# Interface mutations in a minibinder against adenosylcobinamide kinase

A phenylalanine set among nonpolar side chains marks the binding site on the target, adenosylcobinamide kinase from Bacillota. Several arginines give another part of the site a charged character. The binder is a 67-residue miniprotein with three helices. All structures and binding outcomes here are computed predictions, not measurements.

Target sequence: MVLITGGARSGKSRLAEELALAGDGPACYIATAAVLDGEMEHRVARHRARRPEGWSTVEETLQLGAALERVPGETATVILDCLILWLTNKLLSEYREGMTEEEIDRLEEQIQRELTAFCAAVRTKPYRTIVVTNEVGWGVVPDTPMGRVFRDLAGRANQLMARAADSVWLAVAGYPLRIKPPGKDEHT

Starting binder: SERRRELARFILSVDYELVVLYAFFQLLEHGLTPGGRPPTMEEVYRYAFKLMEEAEEVEAEEEAEAQ

Computed backbone of the complex, before any changes:
Amino acid sequence: MVLITGGARSGKSRLAEELALAGDGPACYIATAAVLDGEMEHRVARHRARRPEGWSTVEETLQLGAALERVPGETATVILDCLILWLTNKLLSEYREGMTEEEIDRLEEQIQRELTAFCAAVRTKPYRTIVVTNEVGWGVVPDTPMGRVFRDLAGRANQLMARAADSVWLAVAGYPLRIKPPGKDEHT
Amino acid sequence: SERRRELARFILSVDYELVVLYAFFQLLEHGLTPGGRPPTMEEVYRYAFKLMEEAEEVEAEEEAEAQ
């Protein structure tokens, strides 16, 4: 499993495509952003980067394990695009005004279990998995109760995924840096 | 008006996924729901759609003014 992280407009999606193009067959996107109706679907297509011919898309906002099972059998590489929107969807579906810290902790524990199960399921698949995420804490997250919960959940989710990944890449200003395992120049 | 043009340029320059995250943060920051209650998933995605629609309207207006 490969994890790609970085800020907004960092080149994460392009790096994911480049890694998938280097594979021995087609890629499948797991797209986590919702598209609620046909009118929205048309407009969203105009705002999405074009994907290579022959690549497929599995749309799934919440059930990451189920999405893995819908990947076409010929798929060489899966791109989860993106983890942060999955987390956004999860938080929007489960967060309630006035949640106690204990309730928030239980929500985080549930999220951590779902991500652990996802990583375990990925290891059973014949395809390579690339997870795209975002360093939301580097940007401006609204200083509201829900915004602070989101920032903290996102940071801890990224740490879980980075521990599980074989390699971790940071995209900065359109250039990739491999941070796990570290680069060879660190020997000198 | 200038702020509206700047927002439109931002929205048109990014992928849908970033527009959704921006919409989520805007709903959180400005409390667009009554009593500042947390936005629903539908509210976030509908707001993202509205932002895209408005940005396209601004682009069309600017093209018309340039002719």
């Amino acid at each position: 499993m490969v994890l790609i992280t970085g800020g907004a407009r960092s080149g994460k999606s392009r790096l994911a495509e480049e890694l998938a193009l280097a594979g021995d067959g087609p890629a499948c996107y797991i797209a986590t952003a919702a598209v609620l109706d046909g009118e929205m679907e048309h407009r969203v297509a105009r705002h999405r980067a074009r994907r290579p011919e022959g690549w497929s898309t599995v749309e799934e906002t919440l059930q990451l394990g189920a999405a893995l099972e819908r990947v076409p059998g010929e798929t060489a590489t899966v791109i989860l695009d993106c983890l942060i929107l999955w987390l956004t969807n999860k938080l929007l579906s489960e967060y309630r005004e006035g949640m106690t810290e204990e309730e928030i902790d239980r929500l985080e524990e549930q999220i951590q279990r779902e991500l652990t199960a996802f990583c375990a399921a990925v290891r059973t698949k014949p395809y390579r998995t690339i997870v795209v995420t975002n360093e939301v804490g580097w940007g401006v997250v609204p200083d509201t109760p829900m915004g602070r919960v989101f920032r903290d959940l996102a940071g801890r989710a990224n740490q879980l995924m980075a521990r599980a990944a074989d390699s971790v890449w940071l995209a900065v200003a359109g250039y990739p840096l491999r941070i796990k395992p570290p680069g060879k120049d660190e020997h000198t | 008006s200038e702020r509206r043009r700047e927002l439109a340029r931002f929205i048109l320059s990014v992928d849908y996924e970033l527009v959704v995250l921006y919409a989520f943060f805007q709903l959180l920051e400005h409390g667009l729901t009554p009593g500042g209650r947390p936005p629903t998933m539908e509210e976030v995605y509908r707001y993202a759609f509205k932002l895209m629609e408005e940005a396209e309207e601004v682009e069309a207006e600017e093209e018309a003014e340039a002719q």

Initially, L21, F24 and F25 of binder helix 2 surround that phenylalanine, target F150, while binder Y16 and E17 meet target R48. Helix 3 runs past target L92, M40 and R43. Each round is compared with the reference, the best design so far.

## Round 1: I11F/D15T/F24Y

With I11F/D15T/F24Y, the complex is predicted to be far less stable. In the reference, binder I11 and D15 only graze the target, whereas F24 sits against target T88, L92, M146 and F150. A hydroxyl may suit that largely nonpolar patch poorly, but the variant cannot be placed reliably, so the cause is uncertain.

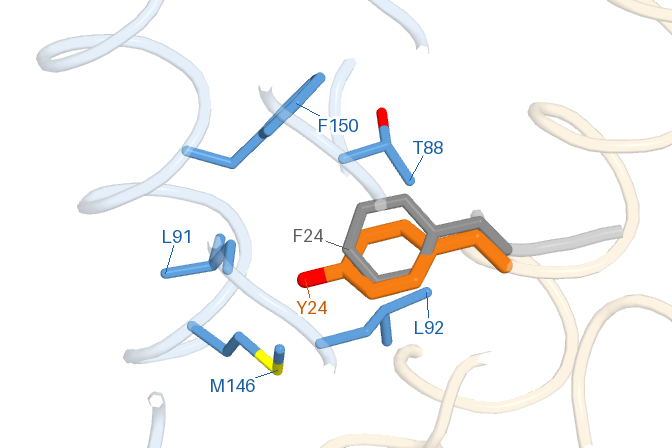
F24Y overlaid on the reference pose near target T88, L92, M146 and F150, with the old side chain gray, the new one orange and target residues blue. Throughout, dashed lines are the polar contacts of just the one model drawn; the text follows the consensus of the predictions, so the two can differ.

## Round 2: L18D

The L18D mutant looks like an improvement in predicted binding and becomes the reference. The helix 2 leucine rests on target A8, while the aspartate only brushes target R9 and N134. Binder E17 gains contact with target C82, and some contacts elsewhere lapse. A negative charge near R9 may help, although no salt bridge forms.

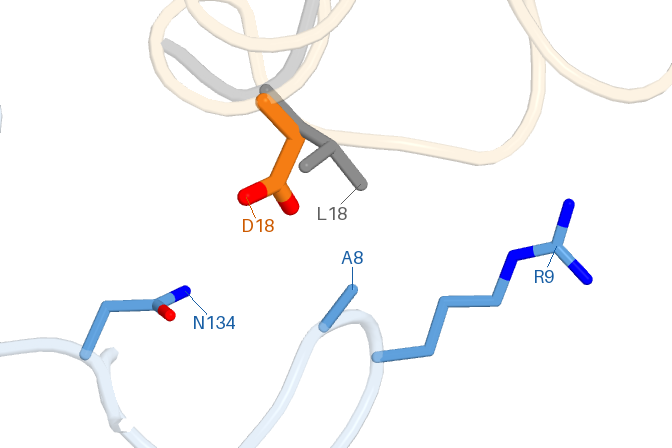
L18D with target A8, R9 and N134.

## Round 3: D15Q/Y16R/L28V

Under D15Q/Y16R/L28V, interaction with the target is expected to be disfavoured. Binder Y16 lies against target A33 and V44 and hydrogen-bonds to the A34 backbone. Arginine gives up these contacts and brings a positive charge close to target R48, a plausible penalty. Binder Q15 stays peripheral, and V28 keeps the leucine's partners while adding target T144.

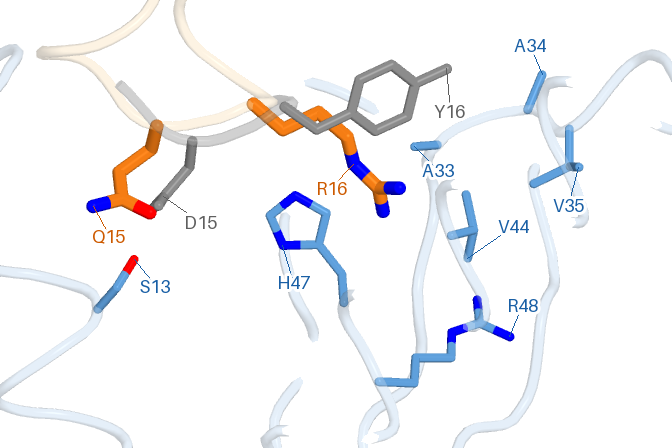
Y16R and D15Q with target S13, A33, A34, V44 and R48.

## Round 4: L21A/L28Y/P39Y

Against the reference, L21A/L28Y/P39Y is computed to bind far worse. Binder L21 ordinarily contacts target I84 and F150, binder L28 meets target P142 and M146, and loop residue P39 lies at the margin. Alanine could leave a cavity and tyrosine could crowd its neighbours, but the variant has no dependable pose to support either idea.

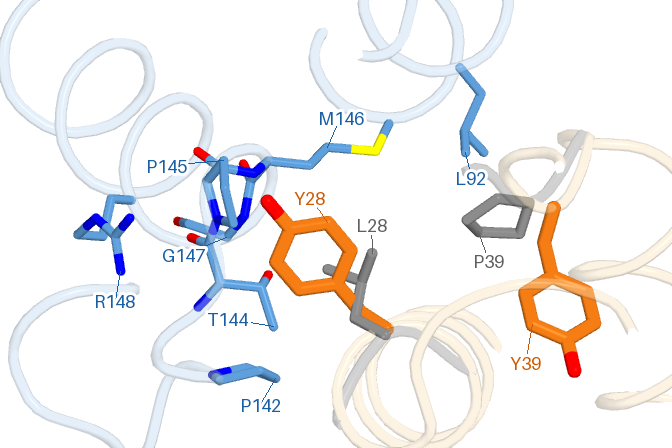
L28Y and P39Y overlaid on the reference pose near target L92, P142 and M146.

## Round 5: F25L

For F25L, binding is expected to hold, and the reference is unchanged. Leucine retains the phenylalanine's contacts with target P142 and F150 but loses V141. An aromatic ring therefore appears dispensable at this helix 2 position when a sizeable nonpolar side chain replaces it.

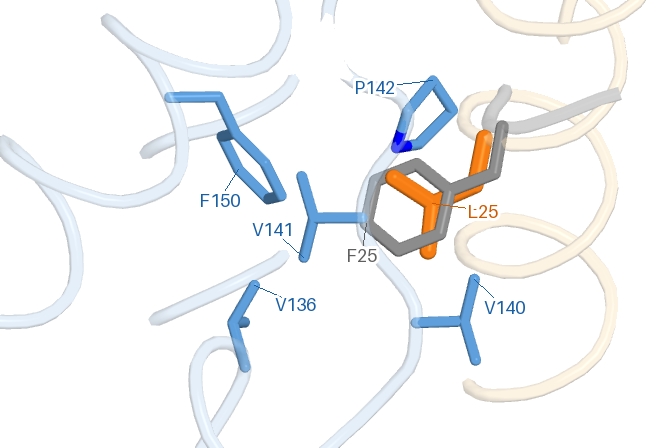
F25L with target V141, P142 and F150.

## Round 6: P39K

The binder receives P39K, and the predicted outcome is a decline in binding. Neither side chain makes much contact with the target, but neighbouring binder P38 loses its hold on target Y95 and E97. The rigidity of proline may shape the loop that presents P38.

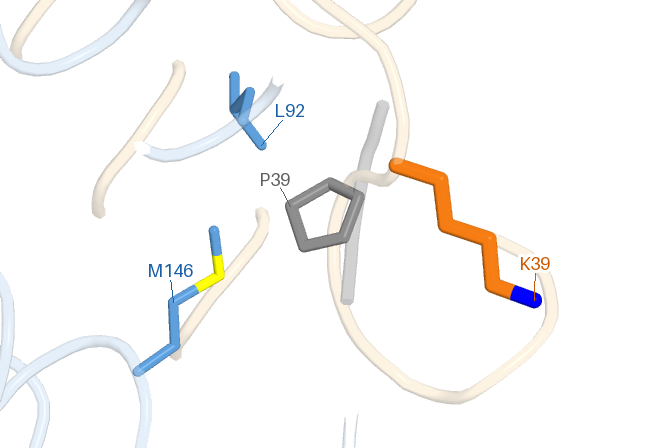
P39K with target L92 and M146.

## Round 7: V14I/L28I/F49A

Once the binder acquires V14I/L28I/F49A, the modelled complex is more stable, and all three mutations join L18D in the reference. Both isoleucines keep their predecessors' partners: target R9 at position 14, and target P142 and M146 at position 28. On helix 3, A49 retains target M40 but releases E39 and R43. Binder Y16 regains contact with target M40 and a backbone hydrogen bond to H47. Removing the ring may let the helices settle, though no mutation is tested alone.

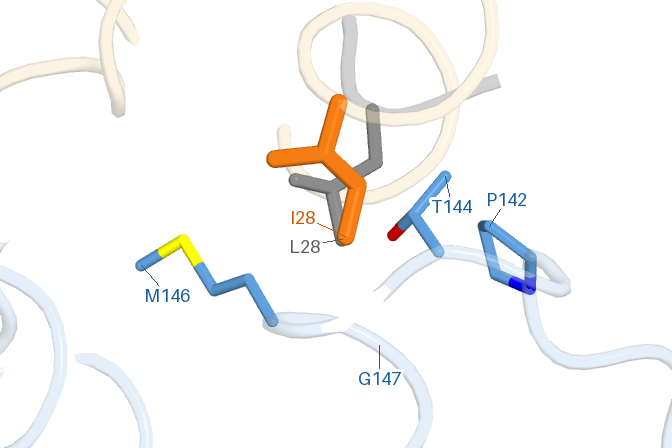
L28I with target P142, T144, M146 and G147.

## Round 8: F25V/E29Y/A49F

The F25V/E29Y/A49F mutant looks like a large step backward in predicted binding. Binder V25 makes no lasting contact, while Y29 extends beyond target P142 to V140, G147 and F150. Binder L21 loses target F150, and F49 recovers its earlier partners. The new ring at position 29 may rearrange the nonpolar cluster instead of reinforcing it.

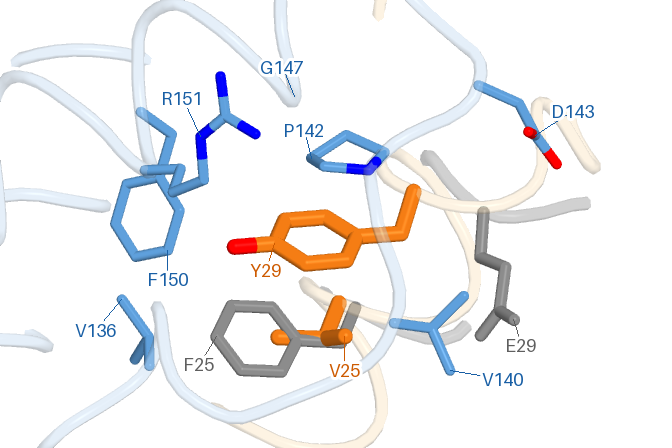
E29Y and F25V near target V140, P142, G147 and F150, with the reference binder overlaid on the new pose.

## Round 9: E17Q/M41Q/E53D

Under E17Q/M41Q/E53D, the modelled interaction is strongly disfavoured. Binder Q17 replaces a like-charge approach to target D81 with a hydrogen bond, but forfeits the salt bridge to R48 and packing against C82 and L85. Binder M41 fits against target T61, N89 and L92, whereas glutamine hardly engages. Either loss could matter, while binder D53 preserves the salt bridge to target R43.

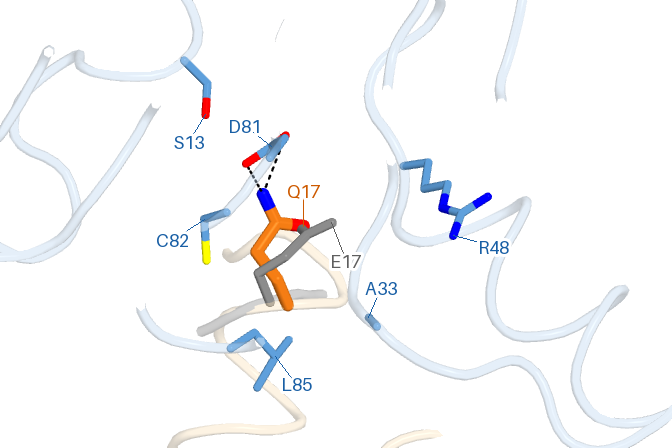
E17Q with target R48, D81, C82 and L85.

## Round 10: F24Y/I28T/E29F

Relative to the reference, F24Y/I28T/E29F is predicted to bind far worse. Binder position 24 loses target M146, and position 28 loses target P142. Binder F29 spreads over target V136, V140, P142, G147 and F150, and binder L21 again parts from F150. As in round 8, added aromatic contact may come at the expense of existing packing.

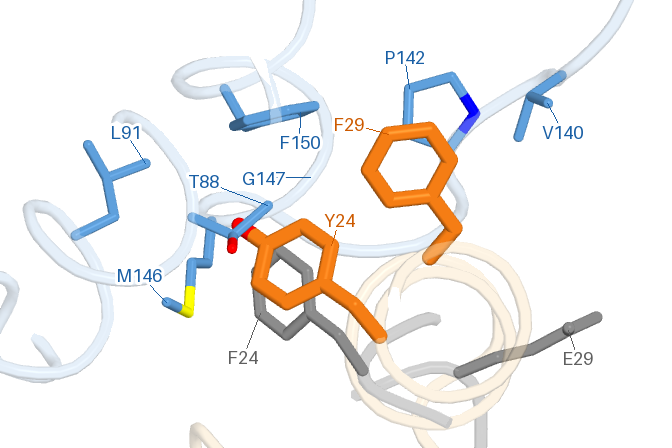
F24Y and E29F with target T88, V140, P142, M146 and F150.

## Round 11: I11M/V19T/M52N

For I11M/V19T/M52N, binding is expected to fall. Position 11 on binder helix 1 loses its backbone hydrogen bond to target H47, and position 19 remains marginal. Binder N52 trades packing on target R43 and H47 for contact with M40 and a hydrogen bond to R43. The salt bridge from binder E17 to target R48 also disappears, suggesting a shift that spreads beyond the mutated sites.

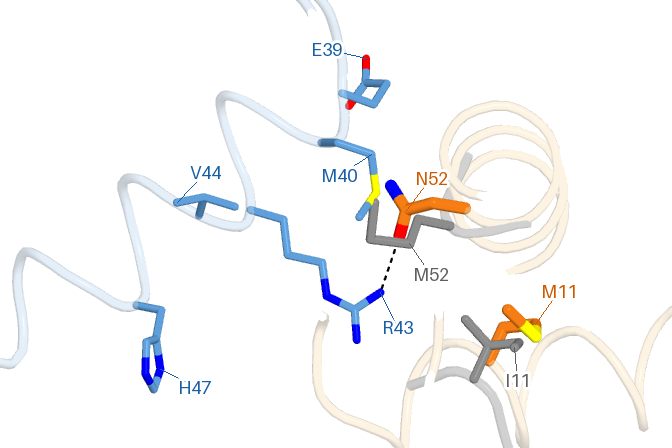
M52N and I11M with target M40, R43 and H47.

## Round 12: E56D

The binder receives E56D, with essentially no change in predicted binding, so the reference stands. On helix 3, glutamate lies against target R43 and R46 and forms a salt bridge with R43, while aspartate bridges to both. Binder R46 loses its salt bridge to target D37. Either acid appears adequate beside these arginines.

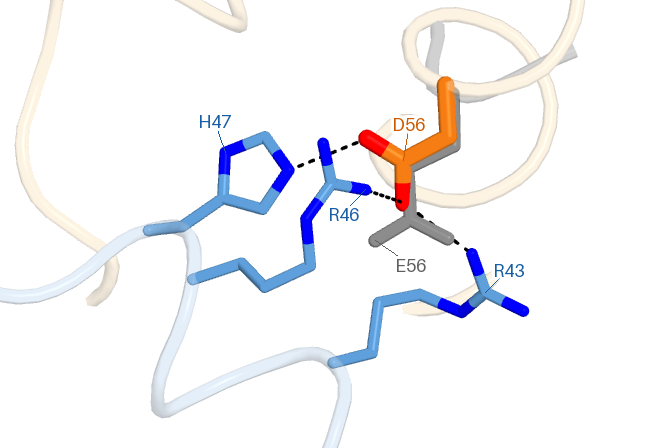
E56D with target R43, R46 and H47.

## Round 13: Y16H/F24L/E56D

With Y16H/F24L/E56D, the complex is predicted to be less stable. Binder H16 keeps only target V44 and H47, losing the tyrosine's hydrogen bonds, and binder L24 merely skims target T88, L92 and F150. Since E56D alone is about neutral, the smaller side chains at 16 and 24 are the likelier causes.

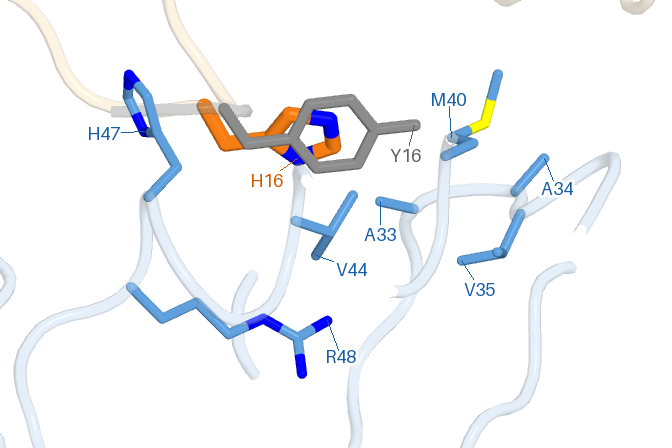
Y16H with target A33, A34, M40, V44, H47 and R48.

## Round 14: D18N/F25L/A49Y

The D18N/F25L/A49Y mutant looks like a major setback in computed binding. Binder N18 rests on target A8, L25 retains only target F150, and Y49 hydrogen-bonds to the backbone of target L36. Binder Y16 loses target M40. F25L is tolerated in round 5, on an earlier reference, so suspicion falls on the lost charge at 18 or the restored bulk at 49.

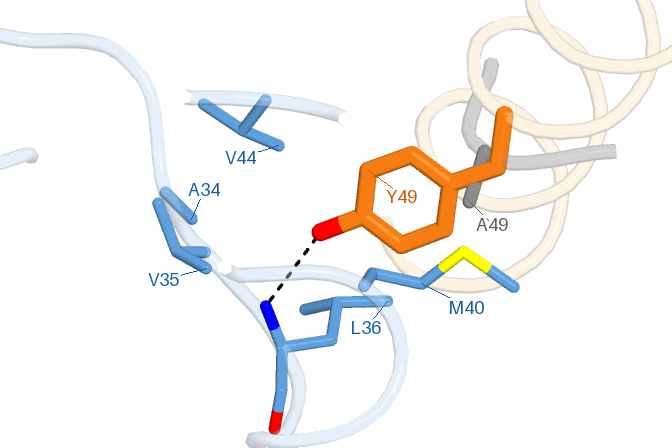
A49Y with target A34, L36 and M40.

## Round 15: D15H/F25W/E29V

Under D15H/F25W/E29V, interaction is predicted to be strongly disfavoured. Binder H15, at a formerly peripheral position, hydrogen-bonds to target D81, and V29 adds a backbone bond to target D143. Binder W25 keeps target P142 and F150 but loses V141, and binder I28 slips off P142. Tryptophan may be too bulky, but the contacts do not single out a cause.

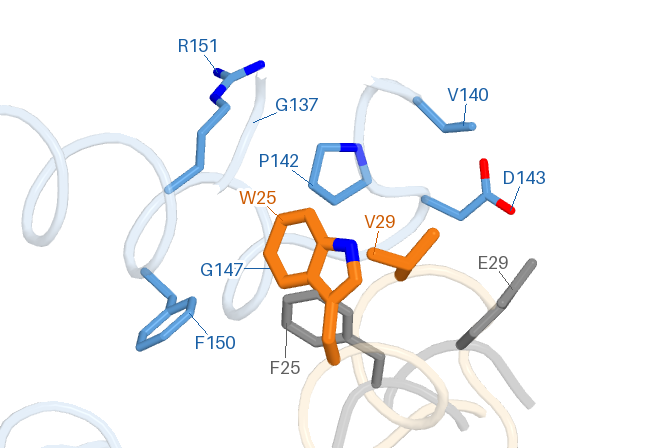
F25W and E29V with target P142, D143 and F150.

## The resulting design and the target's preferences

The best design is the round 7 reference, V14I/L18D/L28I/F49A. It is predicted to bind far better than the starting binder, with a confidently modelled interface.

Final binder: SERRRELARFILSIDYEDVVLYAFFQLIEHGLTPGGRPPTMEEVYRYAAKLMEEAEEVEAEEEAEAQ

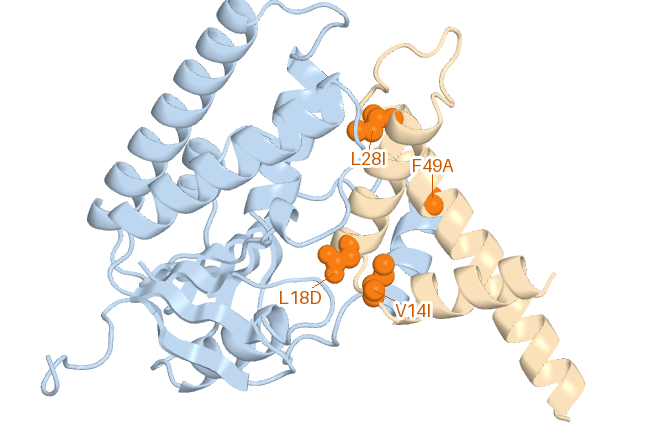
The final complex, with the target pale blue, the binder pale orange and side chains that differ from the start as orange spheres.

The predictions favour a nonpolar face on binder helix 2, with L21, F24, phenylalanine or leucine at 25, and I28 covering the patch around target F150, P142 and M146. They also favour tyrosine at 16 to reach the backbone of target A34, glutamate at 17 to pair with target R48, and aspartate at 18 near target R9. Further along the binder, they favour proline at 39, methionine at 41 against target L92, a small residue at 49, and acids at 53 and 56 facing target R43.

Changes to avoid on the binder are lysine at 39 and, less certainly because they occur only in combinations, arginine or histidine at 16, neutral amides at 17 or 18, tyrosine at 24, valine or tryptophan at 25, and aromatic rings at 29 or 49.